# A minibinder against an apicomplexan UFD1 domain

## The starting interface

The starting design was a 91-residue minibinder that laid its first strand along a strand of the target and rested its first helix on the adjoining surface. The target was the ubiquitin fusion degradation protein UFD1 N-terminal subdomain 2 domain-containing protein from Apicomplexa, of which the sequence below may be a single domain.

Target sequence: MMQQLCLKEGDIVRVTSISLPKGTFVKLKPCSKDFMELSNHRTVLETALRNYATLTIGDNIVIHYLGKTYEIKIVDLKPAFACTIIETDVEVEFEEPFESKHNND

Starting binder sequence: SSPYMSREEVILLLAALALREGRRRGVNASDLTLTVLEIIPPDGDDPYIRIRLRVAFYPPRDDGEDDGDEEPLYTFEMIVSWLEMLRLRNN

Co-folded model of the target and the binder:
């Protein structure tokens, strides 16, 4: 197995939200069916995403809406495993929700 | 795809893993510095390169004050295996 790194001990690298690839697509899996039952769930998501500069595969998005909290897992992301969403149009796809909100990640 | 990872791809993989770990720890920031503390070669017990990192998170800054003197919000160390990077790359 080839294991090559272009790094050396002592290297210091600064990473900012604007240095990440621009996200074009995200696949989301709600932790329960409750989120998908909202008639305006896409608008609610879009509003919540304004609070995020970046997305990373495996993270949860937490949404507070009308006194309830929803968790949504990021299960796929393009073009990379971490992306900036500042000033980008990101295509969103929803996967089938997890069964129970108390059993989720 | 190539079996070789460029410096830019390695940095992106390390940053993604550090961001995920930071969020698990409750850090609400996405600007960070990675310091490579140690590169641990494969050995008889572990066939993968491992990297010991210092991760430091900073508040977002647009005014050019991130010239290296700012105080981090949160700092921790983590070890990242070449295997973890491959798994993330292939997801």

All structures and binding outcomes described here were predicted computationally, not measured.

On the binder's first strand, Leu32, Leu34 and Val36 formed backbone hydrogen bonds with target Val15, Val13, Gly10 and Asp11. The first helix presented nonpolar side chains to target Leu7, Val13, Val15 and Phe81. Two salt bridges flanked them, from Arg7 to target Asp11 and from Arg23 to target Asp59. Binder Pro47, Ile49 and Trp82 held the target's N-terminal segment.

Each variant was made from the running best and compared with it, and its mutations were carried forward only where stated. Residues belong to the binder unless assigned to the target.

## The helices and the strand pairing

The first variant carried asparagine in place of Glu38 and aspartate in place of Tyr58. The modelled interface was essentially unchanged. On the second strand, Tyr58 had lain against target Arg14, and the aspartate formed a salt bridge with it instead. Glu70 lost its own bridge to that arginine, so one ion pair may simply have replaced another. Position 38 only grazed target Glu9 in either form.

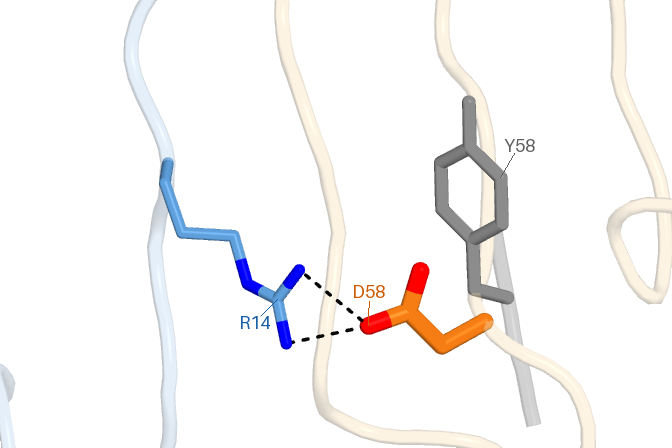
Aspartate in place of Tyr58, with the old side chain in gray, the new one in orange and target Arg14 in blue. Here and below, any dashes link polar atoms that lie close in one sampled model; the description keeps to bonds found in a majority of the models.

With glutamine in place of Val10 and histidine in place of Asn91, the modelled interface improved, and this variant became the running best. On the first helix, valine had touched target Leu7, whereas glutamine hydrogen-bonded to the backbone of target Gln4 and Cys6 and lay against target Leu5 and Cys6. At the C-terminus, His91 met target Ile57 and Phe81 and hydrogen-bonded to target Asp76, where asparagine had made little contact. An amide suits the exposed backbone of a loop, but either mutation could have supplied the gain.

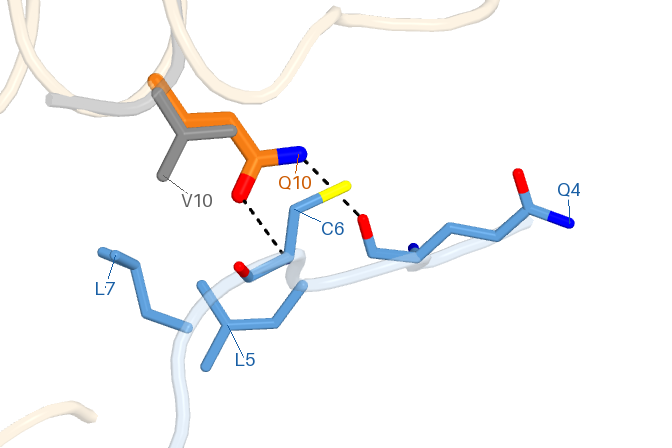
Glutamine in place of Val10, beside target Gln4, Leu5, Cys6 and Leu7.

Tryptophan in place of Gln10, together with tyrosine in place of Arg23, made the modelled interface deteriorate sharply. The binder could no longer be placed reliably, so no new contacts could be assigned. The mutations removed the side chains that had bonded to the target's N-terminal loop and to target Thr54 and Asp59. Bulky rings may have fitted poorly at one or both of these polar sites.

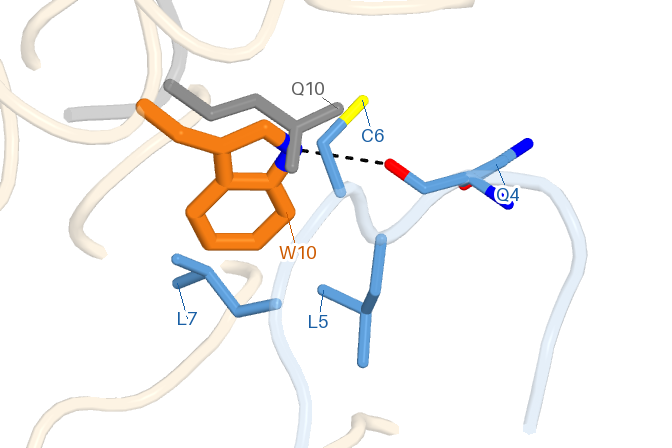
Tryptophan in place of Gln10, shown with target Gln4 through Leu7.

Isoleucine in place of Leu88 left the modelled interface about the same. From the second helix, leucine had rested on target Ile57 and Phe81, while isoleucine only brushed the latter. This packing therefore seemed to contribute little.

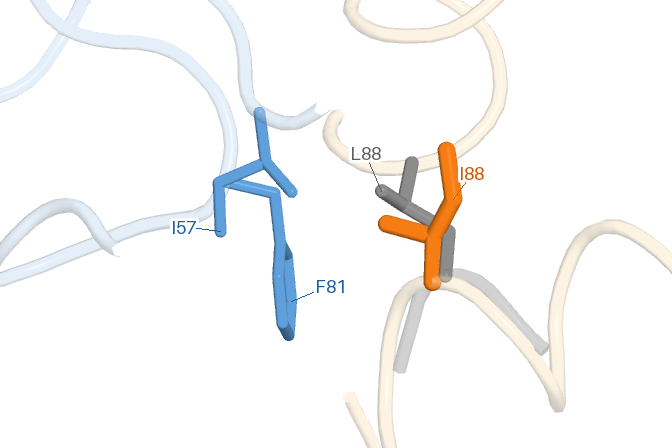
Isoleucine in place of Leu88, near target Ile57 and Phe81.

The next variant had phenylalanine in place of Arg7 and tryptophan in place of Tyr58, and the modelled interface held steady. Phe7 gave up a salt bridge to target Asp11 and a hydrogen bond to the backbone of target Cys6, and lay against target Cys6 and Leu7. Nonpolar contact may have offset the lost polar bonds. Trp58 made no lasting contact, suggesting that packing against target Arg14 was dispensable.

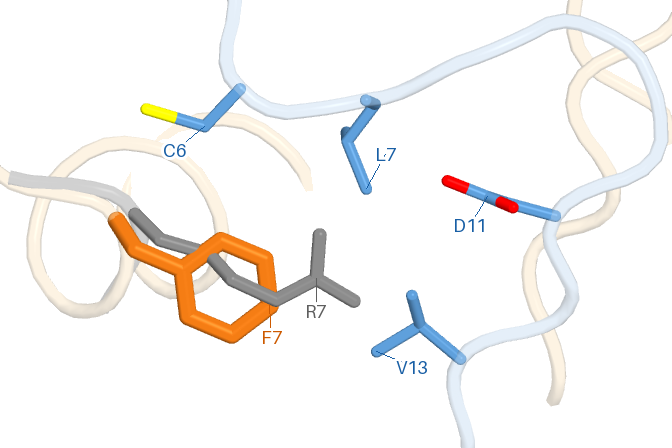
Phenylalanine in place of Arg7, with target Cys6, Leu7, Asp11 and Val13.

When serine was put in place of Gln10 and isoleucine in place of Leu34, the modelled interface deteriorated. Serine touched target Leu7 but made neither of glutamine's hydrogen bonds, and Ile39 and Ile49 lost contact with target Leu5, although Met85 gained it. Ile34 preserved the backbone pairing with target Val13. Serine was plausibly too short to secure the target's loop, though the strand mutation could also have contributed.

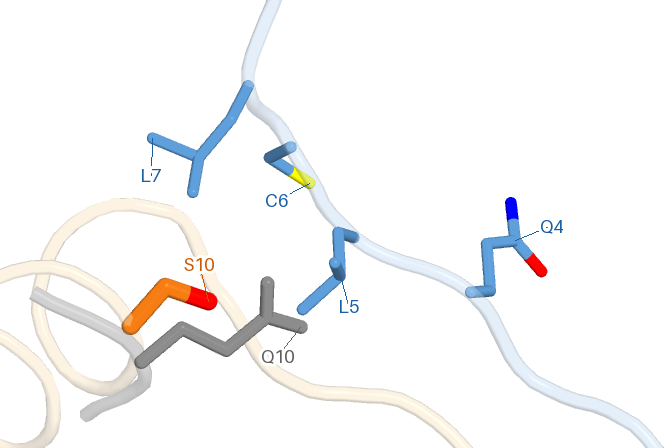
Serine in place of Gln10, alongside target Gln4 through Leu7.

Tyrosine in place of Leu32 was combined with lysine in place of Glu38, and the modelled interface deteriorated. Like leucine, Tyr32 paired with the backbone of target Val15 and packed against that residue, while Lys38 stayed at the fringe of target Glu9. Nearby, Asp31 traded its bond to the backbone of target Ser17 for a salt bridge with target Arg14, and Ser30 paired with target Ser17. The larger ring may have shifted this end of the strand, but the direct contacts did not explain the loss.

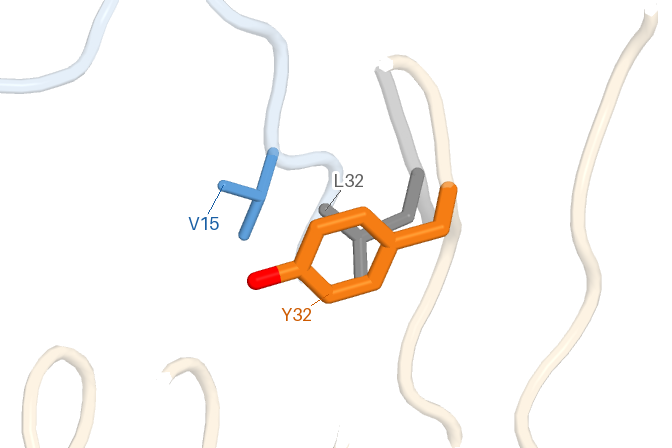
Tyrosine in place of Leu32, next to target Val15.

A variant with arginine in place of Ile11 and lysine in place of Tyr58 also saw the modelled interface deteriorate. Arg11 still lay against target Val13, but brought a charge to a nonpolar contact, where shedding water would be costly. Lys58 lost the contact with target Arg14, whose charge it shared. Either effect could have been responsible.

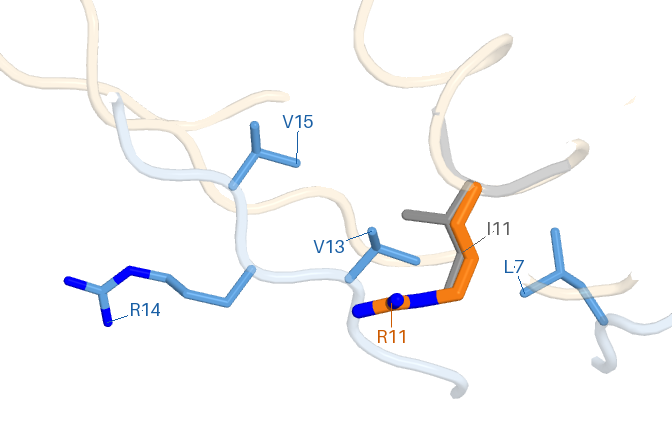
Arginine in place of Ile11, with target Leu7, Val13, Arg14 and Val15.

## The flanks of the interface and the first strand

With asparagine in place of both Arg23 and Trp82, the modelled interface showed no clear change. Asn23 made a hydrogen bond to target Asp59, without arginine's salt bridge or its contacts with target Tyr52 and Thr54. Asn82 surrendered most of tryptophan's packing along target Gln3 to Leu5, and Pro47 and Ile49 lost their backbone bonds to target Gln3. Neither large side chain appeared essential, although new contacts, such as Ser30 pairing with target Ser17, may have compensated.

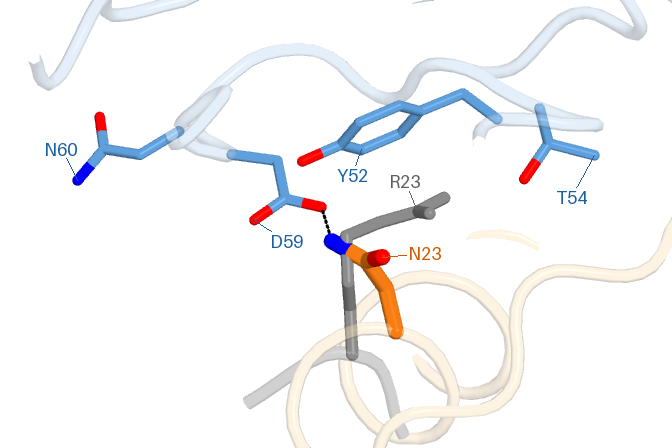
Asparagine in place of Arg23, among target Tyr52, Thr54, Asp59 and Asn60.

Arginine in place of Leu19 and leucine in place of Tyr48 caused the modelled interface to deteriorate. Both original residues had touched the target only lightly. Arg19 found no firm partner, and Leu48, in a loop, had no stable contact. Meanwhile Arg23 lost its hydrogen bonds to target Thr54, and Asn28 its bond to target Asn51. A long, charged residue one helical turn from Arg23 may have disturbed that network, although it was not tested alone.

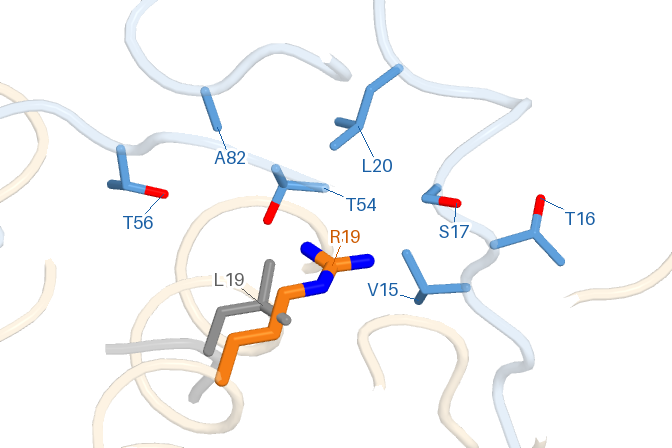
Arginine in place of Leu19, with target residues including Val15, Ser17, Leu20 and Thr54.

On the first strand, threonine was put in place of Asp31 and tyrosine in place of Thr35. The modelled interface deteriorated. Aspartate had rested on target Thr16 and hydrogen-bonded to the backbone of target Ser17, whereas threonine merely skimmed them. Tyr35 gained packing against target Ile12, and Ser30 paired with target Ser17, but these additions were not enough. The cost may have come from losing the carboxylate, a good acceptor for backbone amides, or from extra bulk at position 35.

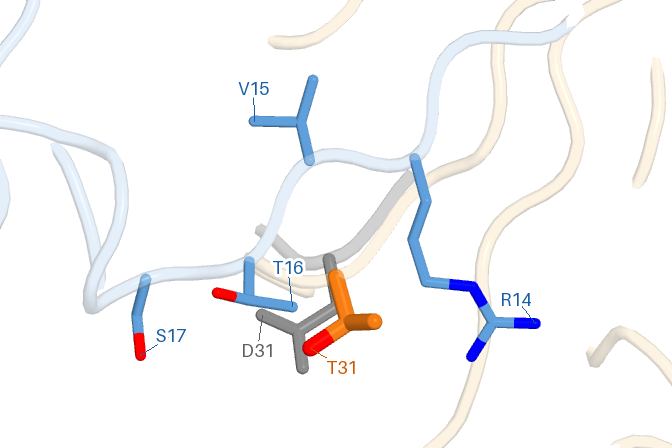
Threonine in place of Asp31, beside target Arg14 through Ser17.

Tyrosine in place of both Ile39 and Arg61 made no appreciable difference to the modelled interface. Tyr39 kept the backbone hydrogen bond to target Glu9 and the packing with target Leu5 and Glu9, though not with target Lys8. Loop position 61 had no persistent contact before or after.

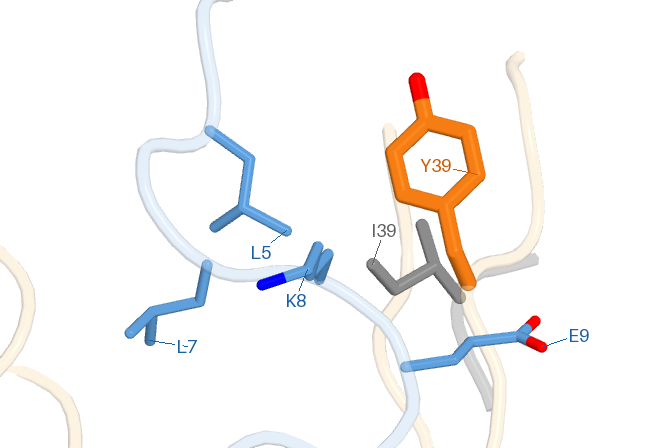
Tyrosine in place of Ile39, near target Leu5, Leu7, Lys8 and Glu9.

With threonine alone in place of Ile39, the modelled interface again stayed level. Threonine made the same contacts as tyrosine had. Since three quite different side chains were tolerated, this position probably acted mainly through its backbone bond to target Glu9.

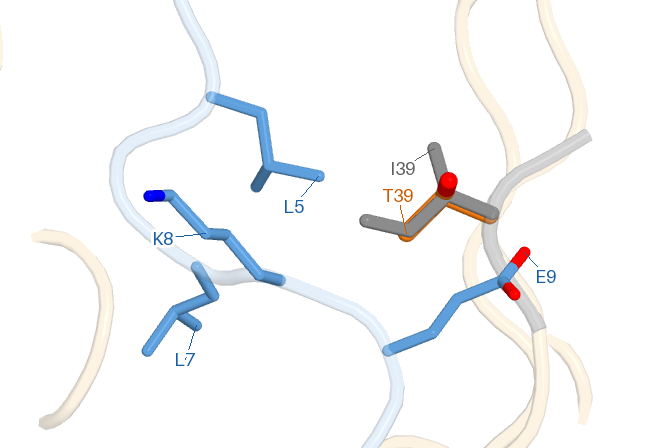
Threonine in place of Ile39, near target Leu5, Leu7, Lys8 and Glu9.

Asparagine in place of Leu12 was tried with tyrosine in place of Leu32, and the modelled interface deteriorated. On the first helix, Leu12 had packed against target Phe81, while asparagine hydrogen-bonded to the backbone of target Phe81 and Ala82. Tyr32 retained its contacts with target Val15, but Arg20 and Arg23 lost some of theirs around target Tyr52, Thr54 and Asp59. Both variants containing Tyr32 had thus fared worse, which cast suspicion on it without clearing Asn12.

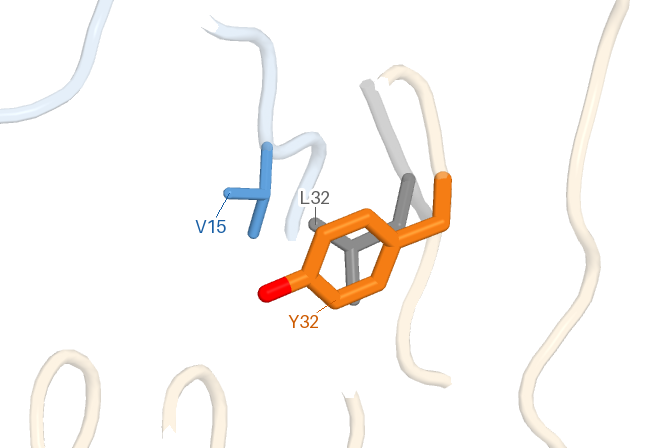
Tyrosine in place of Leu32, shown with target Val15.

## The end of the first helix and the following loop

Given asparagine in place of Pro3 and histidine in place of Arg23, the modelled interface improved, and both mutations entered the running best. Position 3 made no sustained contact in either form. His23 kept the packing against target Tyr52 and hydrogen-bonded to target Asp59, giving up the salt bridge and the bonds to target Thr54. Elsewhere, Ile11 reached target Leu7 and Ser30 met target Ser17. A compact ring that can donate a hydrogen bond may suit a site bordered by a tyrosine and a carboxylate.

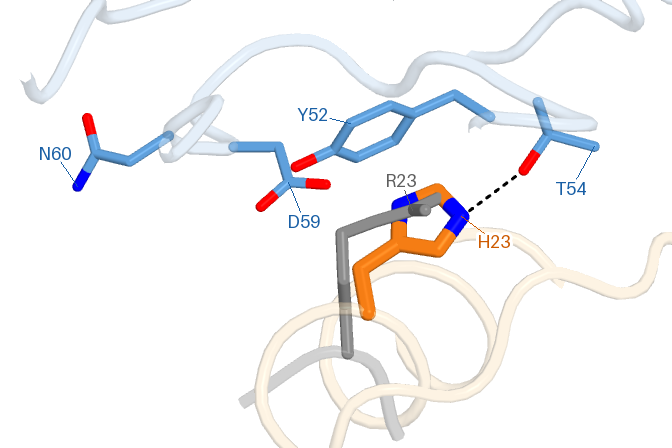
Histidine in place of Arg23, among target Tyr52, Thr54, Asp59 and Asn60.

The following variant had arginine in place of His23 and proline in place of Ile49. The modelled interface deteriorated greatly. Arginine recovered its bonds to target Thr54 and Asp59, while Arg20 lost contact with target Thr56. Proline, which has no backbone amide hydrogen, lost isoleucine's backbone bond to target Gln3 and its packing with target Gln3 and Leu5. This variant could not separate the two effects.

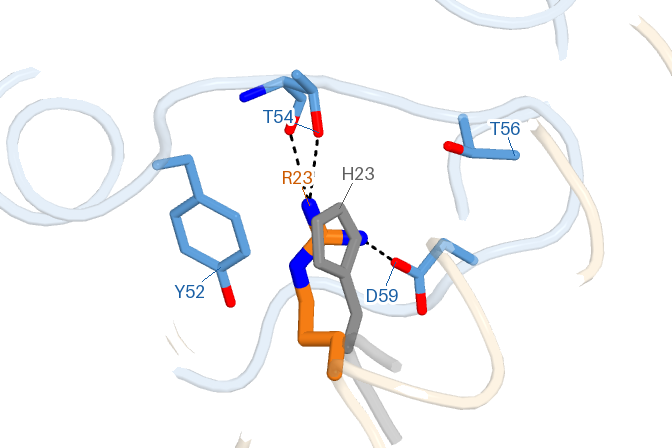
Arginine in place of His23, with target Tyr52, Thr54, Thr56 and Asp59.

Pairing arginine in place of His23 with glutamate in place of Thr35 likewise made the modelled interface deteriorate severely. Glu35 gained contact with target Ile12, and Val36 lost its packing with target Asp11. Arg23 again bridged to target Asp59, and Arg20 again left target Thr56. The shared arginine was the likelier cause.

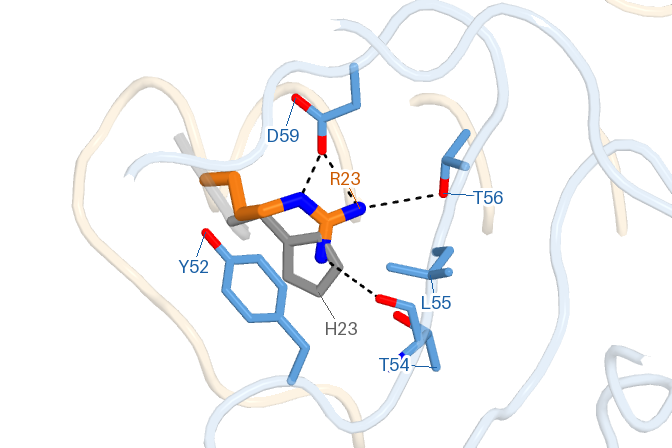
Arginine in place of His23, beside target Tyr52, Thr54, Leu55, Thr56 and Asp59.

With arginine in place of His23 as the only mutation, the modelled interface deteriorated by a wide margin. This isolated the value of histidine, at least with Asn3 present, and meant that neither Pro49 nor Glu35 was needed to explain the preceding losses. Arginine made more polar bonds than histidine, yet Arg20 lost contact with target Thr56 and Ser30 with target Ser17. The longer side chain may have gained its bonds at the expense of the surrounding fit, although these small shifts did not fully account for so large a loss.

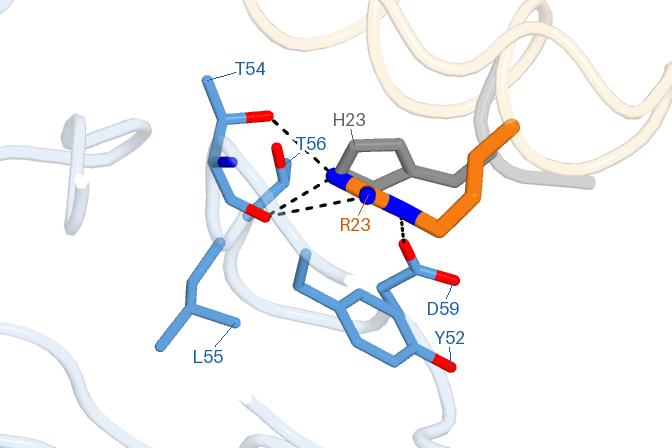
Arginine in place of His23, shown with target Tyr52, Thr54 through Thr56, and Asp59.

Glycine in place of Ser30 improved the modelled interface and was carried into the running best. In the loop leading to the first strand, serine had simply leaned on target Ser17. Glycine formed a backbone-to-backbone hydrogen bond with it, and Asp31 added a bond to the same residue while keeping its existing one. Earlier variants had achieved this pairing with serine, but each had lost the bond from Asp31. Glycine's wider range of backbone angles may have allowed both at once.

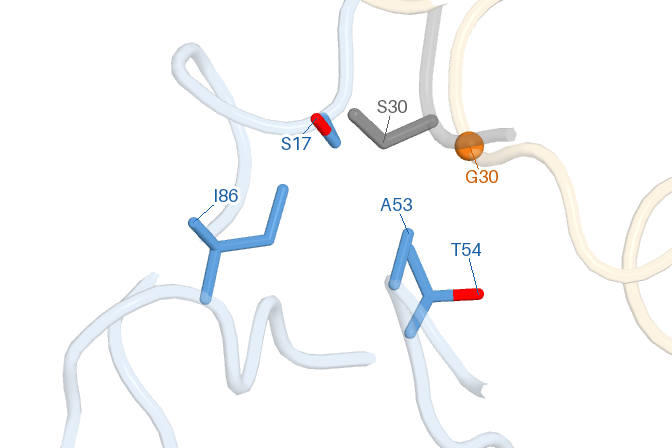
Glycine in place of Ser30, near target Ser17, Ala53, Thr54 and Ile86.

## The whole interface

The Gly30 variant was the best design overall. It carried Asn3, Gln10, His23, Gly30 and His91, and its modelled interface was predicted with confidence and had improved greatly over the start.

Final binder sequence: SSNYMSREEQILLLAALALREGHRRGVNAGDLTLTVLEIIPPDGDDPYIRIRLRVAFYPPRDDGEDDGDEEPLYTFEMIVSWLEMLRLRNH

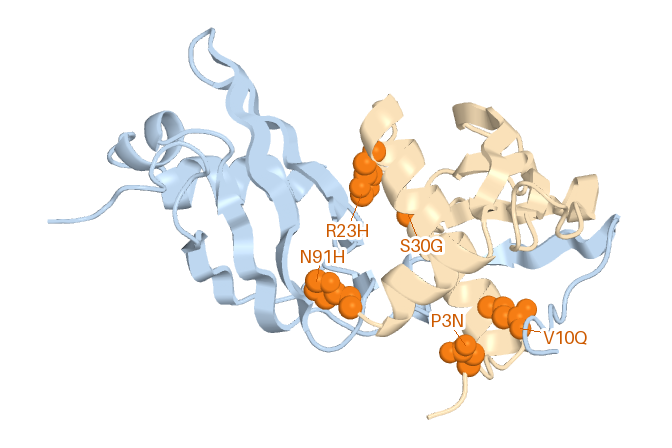
The final complex, with the target in pale blue, the binder in pale orange and the side chains that differ from the start as orange spheres.

The predictions favored a binder that paired its backbone with the target from Glu9 to Ser17, through binder positions 30, 32, 34, 36 and 39, with glycine at 30 and aspartate retained at 31. Beside this strand, they favored a helix with nonpolar residues such as Ile11 and Leu12 facing target Leu7, Val13 and Phe81, flanked by hydrogen-bonding side chains. Histidine at 23, against target Tyr52 and Asp59, had direct support from a single mutation, as did Gly30. Glutamine at 10, reaching the backbone of the target's N-terminal loop, and histidine at 91 were supported only in combination, and Asn3 had no demonstrated benefit. Positions 7, 39, 58, 61, 82 and 88 tolerated at least some substitution.

The predictions argued most clearly against arginine at 23, despite its salt bridge. On the weaker evidence of paired mutations, they also disfavored serine or tryptophan at 10, arginine at 11 or 19, tyrosine at 23 or 32, and threonine at 31. Added contacts alone were a poor guide, and the favored side chains tended to be those that made their own bonds while leaving their neighbors' intact.